Mutating a minibinder against the Enterococcus phage head-tail adaptor

The target is a phage head-tail adaptor from Enterococcus.

Target sequence: MDRIRETFNDGVMYYGRNKDILSDKKKIIGKEFAKEGKLFFRELSIRDQDYRVADGIGKVVDMKIKTVYPPSFKKVAKHNLVGKIDGSIYEVFKVDHDSNYLYFYLTKVGECSGE

Starting binder: PSKKERKKIIRKFKRALKFATENFEMYKKDYKEYMKELKAGDPNSKKVRKEIRELIENGKITMERLKNNIKNVKEDFIEKMRQ

This is the structural model for those sequences.
């Protein structure tokens, strides 16, 4: 059987959720990214079907990535996920999987400061 | 390649090697933890035994692919430096 050569060295996504920052008076004064983990990825081509699915739920697919599916990710809540890639902030609007891999569909929602 | 091009290739290699190595180690750790959790369930049930068998096979394949990713990064670097 030929072994298909595949790498996951296009980048790293730090994933997690935004948490509200509260003042001493319990007022929301901002948001901060609360990292829950990281996944190394290979960037995938976005197909016409991906655009149509995103359009159907009011999203723009800006990036599609593939990662290995670590068992620790099975415990991660998939709703309201945020991804940070190379200083850009993405909403994860769809997560799909097979036995070995995860597929993330991302819409860009902002930029981080240079940290 | 020029000095400037060599420096760029070296930076890309170091980044790619770092990512591939960290990915392999992260998967290896998480795979061990998942296999431990799955075996602690009802290991004698037919469903669990099937899942364990499939995970062992898929885990071996995935680890071989991740080790090959490291090798491929090194080979690509060597090929680019021989230009």
């Amino acid at each position: 059987m030929d072994r298909i050569r595949e790498t996951f060295n296009d980048g790293v996504m730090y994933y997690g959720r935004n948490k509200d920052i509260l003042s001493d008076k319990k007022k929301i004064i901002g948001k901060e990214f609360a990292k829950e983990g990281k996944l190394f990825f290979r960037e995938l081509s976005i197909r016409d079907q991906d655009y149509r699915v995103a359009d159907g739920i009011g999203k723009v697919v800006d990036m599609k990535i593939k990662t290995v599916y670590p068992p620790s990710f099975k415990k991660v809540a998939k709703h309201n996920l945020v991804g940070k890639i190379d200083g850009s902030i993405y909403e994860v609007f769809k997560v799909d999987h097979d036995s070995n891999y995860l597929y993330f569909y991302l819409t860009k929602v902002g930029e981080c400061s240079g940290e | 390649p020029s000095k400037k091009e060599r420096k760029k290739i070296i930076r890309k290699f170091k980044r790619a090697l770092k990512f591939a190595t960290e990915n392999f180690e992260m998967y290896k750790k998480d795979y061990k933890e998942y296999m431990k959790e799955l075996k602690a369930g009802d290991p004698n049930s037919k469903k669990v035994r099937k899942e364990i068998r499939e995970l062992i096979e898929n885990g071996k394949i995935t680890m071989e692919r991740l080790k090959n990713n490291i090798k491929n990064v090194k080979e690509d670097f060597i090929e680019k430096m021989r230009q």

All structures and effects on binding described here come from computational prediction, not laboratory measurement.

1. Should Asn69Phe, in the binder's second helix, be considered a downgrade from the starting design? Result: Yes, a predicted downgrade. Asn69 has no stable contact with the target, so no lost interaction explains why the variant cannot be placed reliably. A bulky aromatic ring may fit poorly here. The starting design remains the parent.

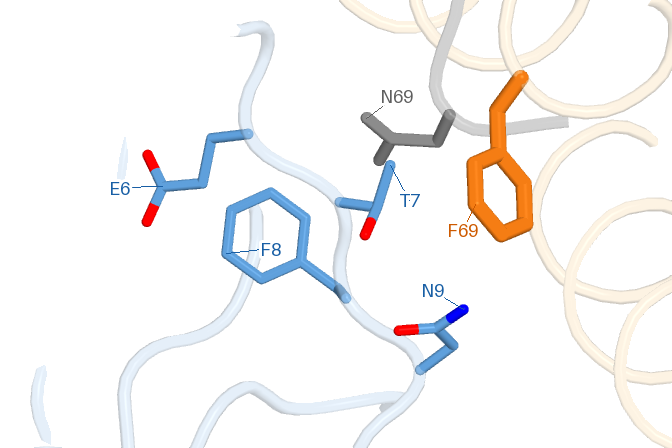
Asn69Phe is shown with the old side chain gray, the new one orange, and target residues Glu6, Thr7, Phe8 and Asn9 blue. Each close-up shows one of several predicted models, with close polar atoms joined by dashes; some don't hold up in repeat predictions, and the text doesn't count them.

2. Is Asn68Glu, in the second helix, likely to hurt the interaction? Result: No, predicted binding stays about the same. Neither the amide nor the acid engages the target steadily, and the parent is kept.

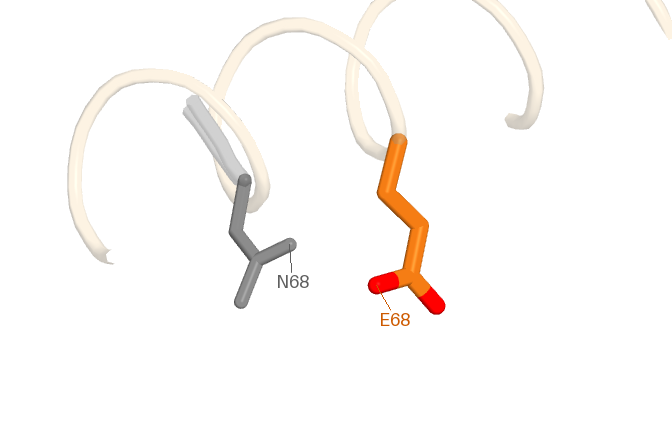
Asn68Glu, with the old binder laid onto the new pose and no target residue near enough to draw.

3. Does Asn23Ile, in the first helix, make the binder stick better? Result: No, it makes predicted binding worse. Asn23 rests against target Phe40, whereas the isoleucine variant finds no convincing binding position. Isoleucine branches close to the backbone and may be the wrong shape, despite being hydrophobic. The parent stays.

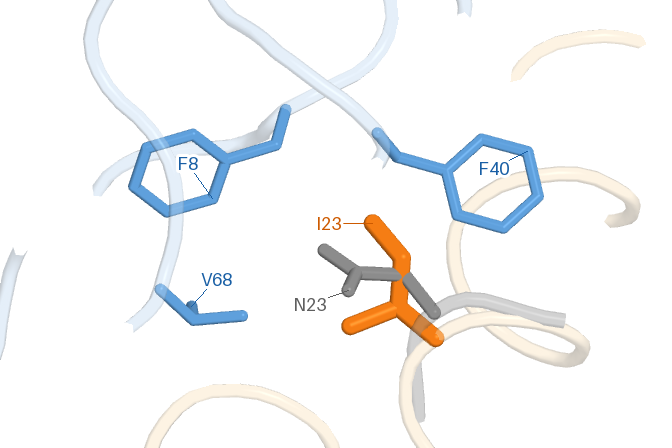
Asn23Ile with target Phe8, Phe40 and Val68.

4. After Asn23Phe + Arg65Val + Glu79Asp, how well does the binder bind? Result: Far better than before, by prediction. Phe23 keeps the contact with target Phe40, now pairing aromatic side chains. In the second helix, Val65 grazes target Phe8, Val68 and Tyr101, where Arg65 has no lasting contact. Position 79 has none with either acid. The binder also shifts: its Tyr34 meets target Lys75, its Thr62 meets target Val68, and its Asn69 hydrogen-bonds to the backbone of target Phe8, while its Arg15 loses a salt bridge to target Asp86. A better hydrophobic fit is plausible, but no single mutation can take the credit. All three enter the new parent.

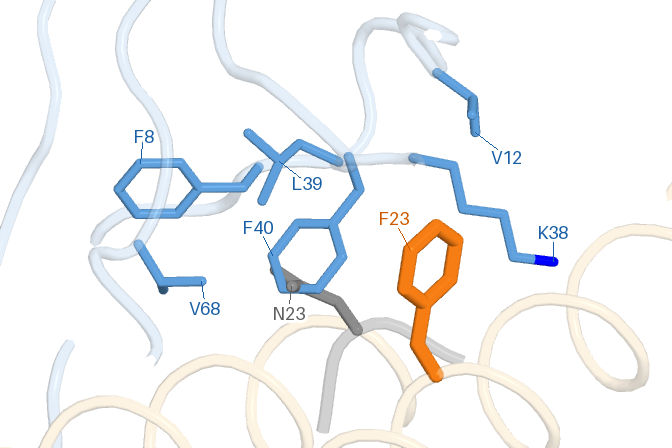
Asn23Phe with target Phe8, Val12, Lys38, Leu39, Phe40 and Val68.

5. What is the verdict on Asp30Arg, in the first helix: tighter, looser or the same? Result: Much looser in the model. Asp30 lies against target Ser72 and hydrogen-bonds to both its backbone and its side chain. With arginine, no dependable complex emerges, probably because a long, positive hydrogen-bond donor cannot replace a short acceptor. Asp30 stays.

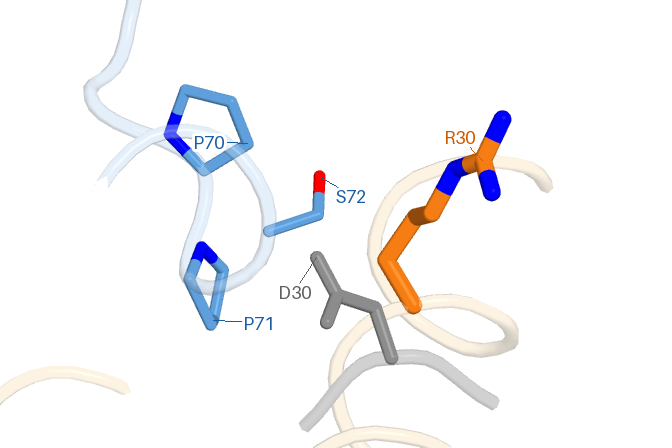
Asp30Arg with target Pro70, Pro71 and Ser72.

6. What happens to binding when the first helix carries Tyr34Thr? Result: Predicted binding deteriorates sharply. Tyr34 leans on target Pro71 and Lys75, and with threonine the binder's placement becomes uncertain. Aromatic rings pack well against proline and the carbon chain of lysine, while threonine is probably too short to reach them. Tyr34 is retained.

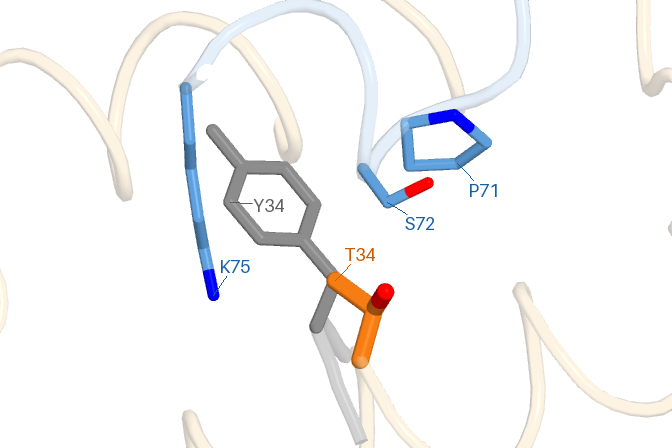
Tyr34Thr with target Pro71, Ser72 and Lys75.

7. Is Met26Tyr, in the first helix, a downgrade from the parent? Result: Yes, a computed downgrade. Both side chains press against target Lys38, so the contacts do not explain the difference. Flexible methionine may settle more easily than a rigid ring, and it stays.

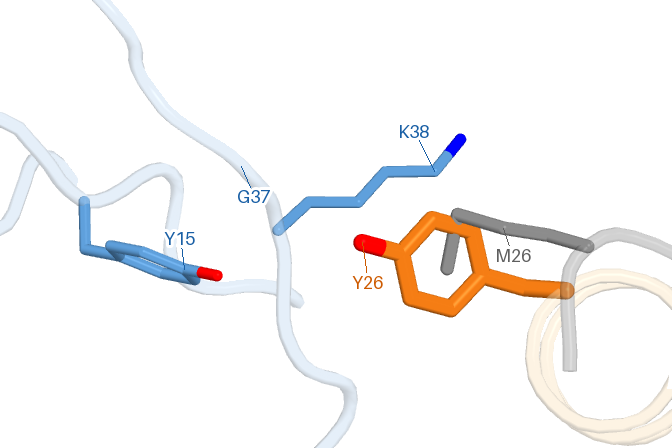
Met26Tyr with target Tyr15, Gly37 and Lys38.

8. Is Tyr27Gln + Leu66Arg + Lys71Pro likely to hurt the interaction? Result: Yes, it is predicted to hurt badly. In the parent, Tyr27 of the first helix sits against target Val68 and Pro70, while Leu66 and Lys71 of the second have no consistent target partner. The variant has no trustworthy bound arrangement. Losing a ring, charging a hydrophobic position and putting proline into a helix could each contribute, and this step cannot separate them. None is kept.

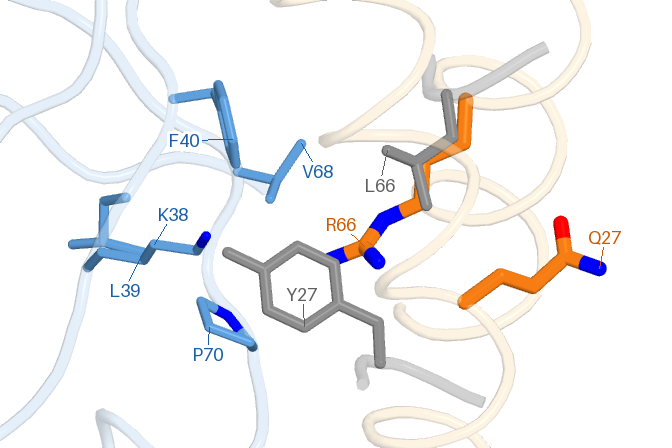
Tyr27Gln and Leu66Arg with target Lys38, Leu39, Phe40, Val68 and Pro70.

9. Does Leu66Glu make the binder stick better? Result: No, modelled binding is far worse. The variant cannot be docked with confidence, although Leu66 has no steady target contact to lose. Leucine may support the binder's own packing, or occupy a hydrophobic space where charge is costly. The parent stands.

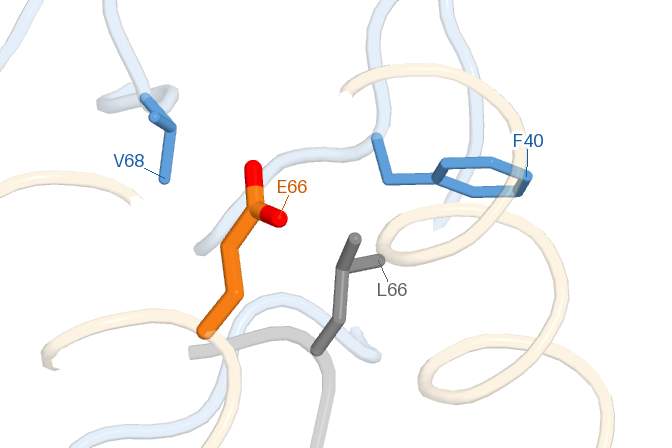
Leu66Glu with target Phe40 and Val68.

10. After Phe23Ile, how well does the binder bind? Result: Far less well, according to the prediction. Phe23 lies against target Phe40, and replacing it alone leaves the complex in doubt. Isoleucine now trails both asparagine and phenylalanine here, suggesting that shape matters beyond hydrophobicity. Phe23 stays.

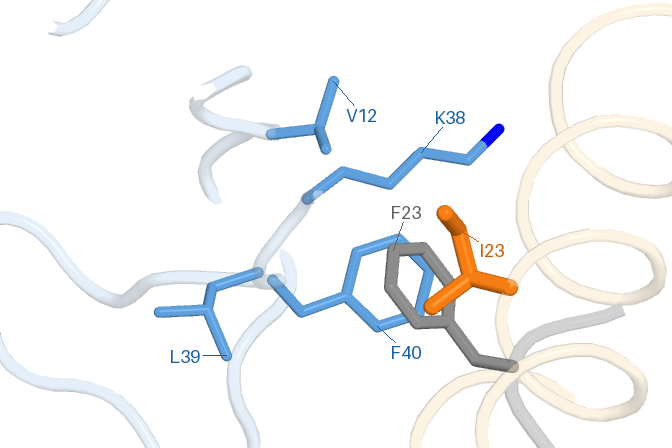
Phe23Ile with target Val12, Lys38, Leu39 and Phe40.

11. Is binding tighter, looser or the same with Ile61Tyr, in the second helix? Result: Predicted to be much looser. Ile61 only brushes target Asn100, yet tyrosine leaves no credible binding position. A light contact may not mean there is room for a larger residue. The mutation is dropped.

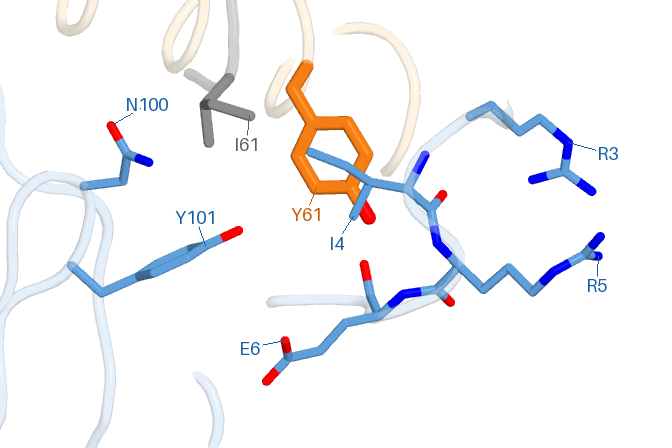
Ile61Tyr, laid onto the earlier design's pose, with target Arg3, Ile4, Arg5, Glu6, Asn100 and Tyr101.

12. What happens to binding when the second helix carries Lys71Glu? Result: It is expected to stay level. Neither residue holds a steady target contact, which may be why reversing the charge is tolerated. The parent keeps Lys71.

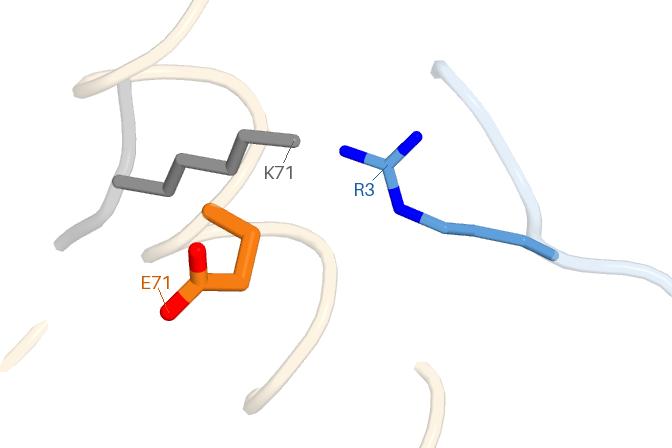
Lys71Glu with target Arg3.

13. Should Asn58His, in the second helix, count as a downgrade? Result: Yes, a large predicted downgrade. Asn58 lightly touches target Ser99 and Asn100, and the histidine variant cannot be positioned reliably. A small amide may fit beside this target loop where a ring does not. Asn58 remains.

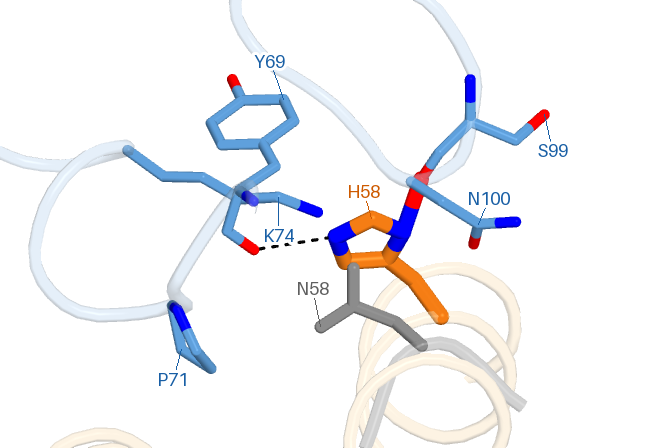
Asn58His with target Tyr69, Pro71, Lys74, Ser99 and Asn100.

14. Is Asn69Asp likely to hurt the interaction? Result: No, it is predicted to help. Like Asn69, Asp69 hydrogen-bonds to target Asn9 and the backbone of target Phe8, but its packing moves from target Phe8 to Thr7. Binder Arg15 also gains a hydrogen bond to the backbone of target Asn9. Aspartate keeps the compact shape and may accept the backbone hydrogen bond more strongly. The variant becomes the parent.

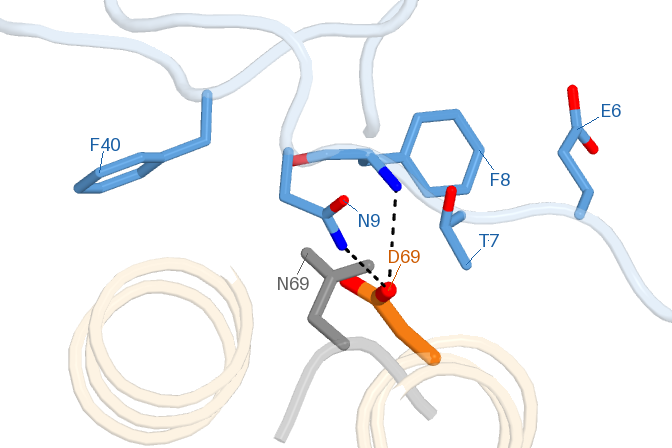
Asn69Asp with target Glu6, Thr7, Phe8, Asn9 and Phe40.

15. Does Ile56Lys, in the second helix, make the binder stick better? Result: Yes, it improves predicted binding. Neither residue contacts the target consistently, so the effect appears indirect. Binder Ile61 now packs against target Asn100 and binder Val65 against target Phe8, while binder Asp69 loses its hydrogen bond to target Asn9. The helix may settle a little differently. Lys56 joins the parent.

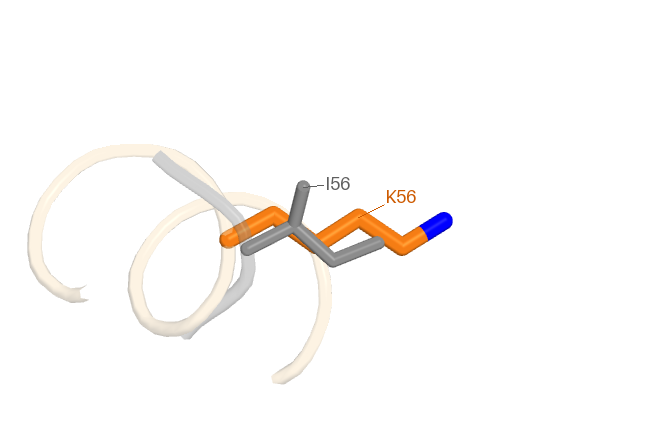
Ile56Lys, with no target residue near enough to draw.

16. After Leu55Gln, in the second helix, how well does the binder bind? Result: About as well as before, in the model. Leu55 rests on target Pro71, while Gln55 only skims target Pro71 and Lys74. Close packing here seems dispensable, and the parent is unchanged.

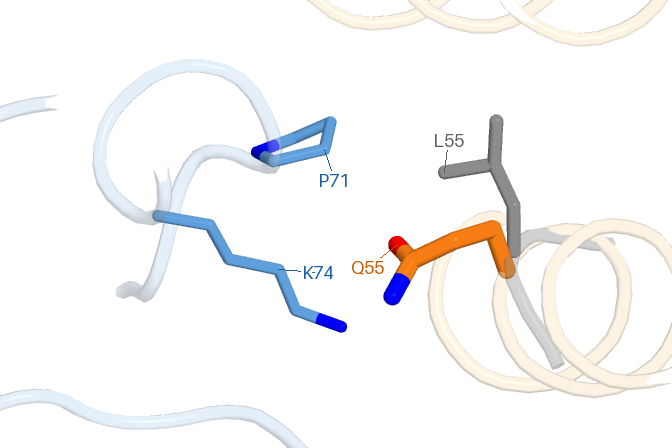
Leu55Gln with target Pro71 and Lys74.

The best design carries Asn23Phe + Ile56Lys + Arg65Val + Asn69Asp + Glu79Asp. It is predicted to bind far better than the starting design, and its interface is modelled with confidence.

Final binder: PSKKERKKIIRKFKRALKFATEFFEMYKKDYKEYMKELKAGDPNSKKVRKEIRELKENGKITMEVLKNDIKNVKEDFIDKMRQ

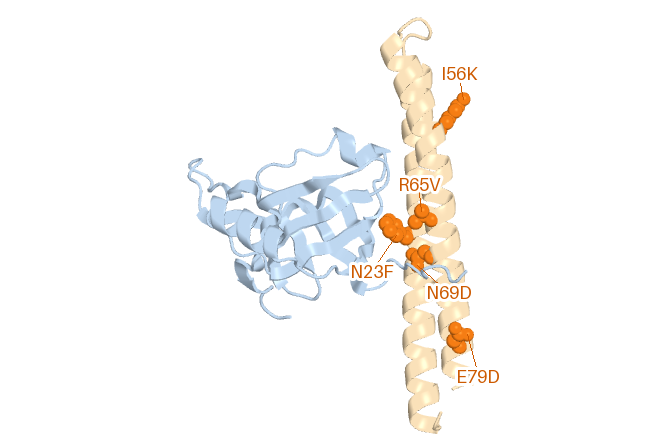
The whole final complex, with the target pale blue, the binder pale orange and the side chains that differ from the start as orange spheres.

What, then, does this target want? On the binder's first helix, the predictions favor phenylalanine at 23, against target Phe8, Leu39, Phe40 and Val68, and flexible methionine at 26, against target Lys38 and Phe40. They favor a short acceptor, aspartate, at 30 for target Ser72, and tyrosine at 34 for target Pro71 and Lys75. Binder Phe19 and Tyr27 extend this aromatic face, though neither is tested alone.

On the second helix, the predictions favor modest side chains: Asn58 and Ile61 beside target Asn100, Leu66 against target Val68 in the final complex, and Asp69 at the backbone of target Phe8. Binder Val65 packs against target Phe8 and Tyr101, although its contribution is not isolated, and binder Lys56 seems to help indirectly. The final model also pairs binder acids at 22, 37, 75 and 79 with target lysines and arginines, but the value of those salt bridges is untested.

The predictions disfavor isoleucine at binder position 23, arginine at 30, threonine at 34, a charge at 66, and the rings tried at 26, 58, 61 and 69.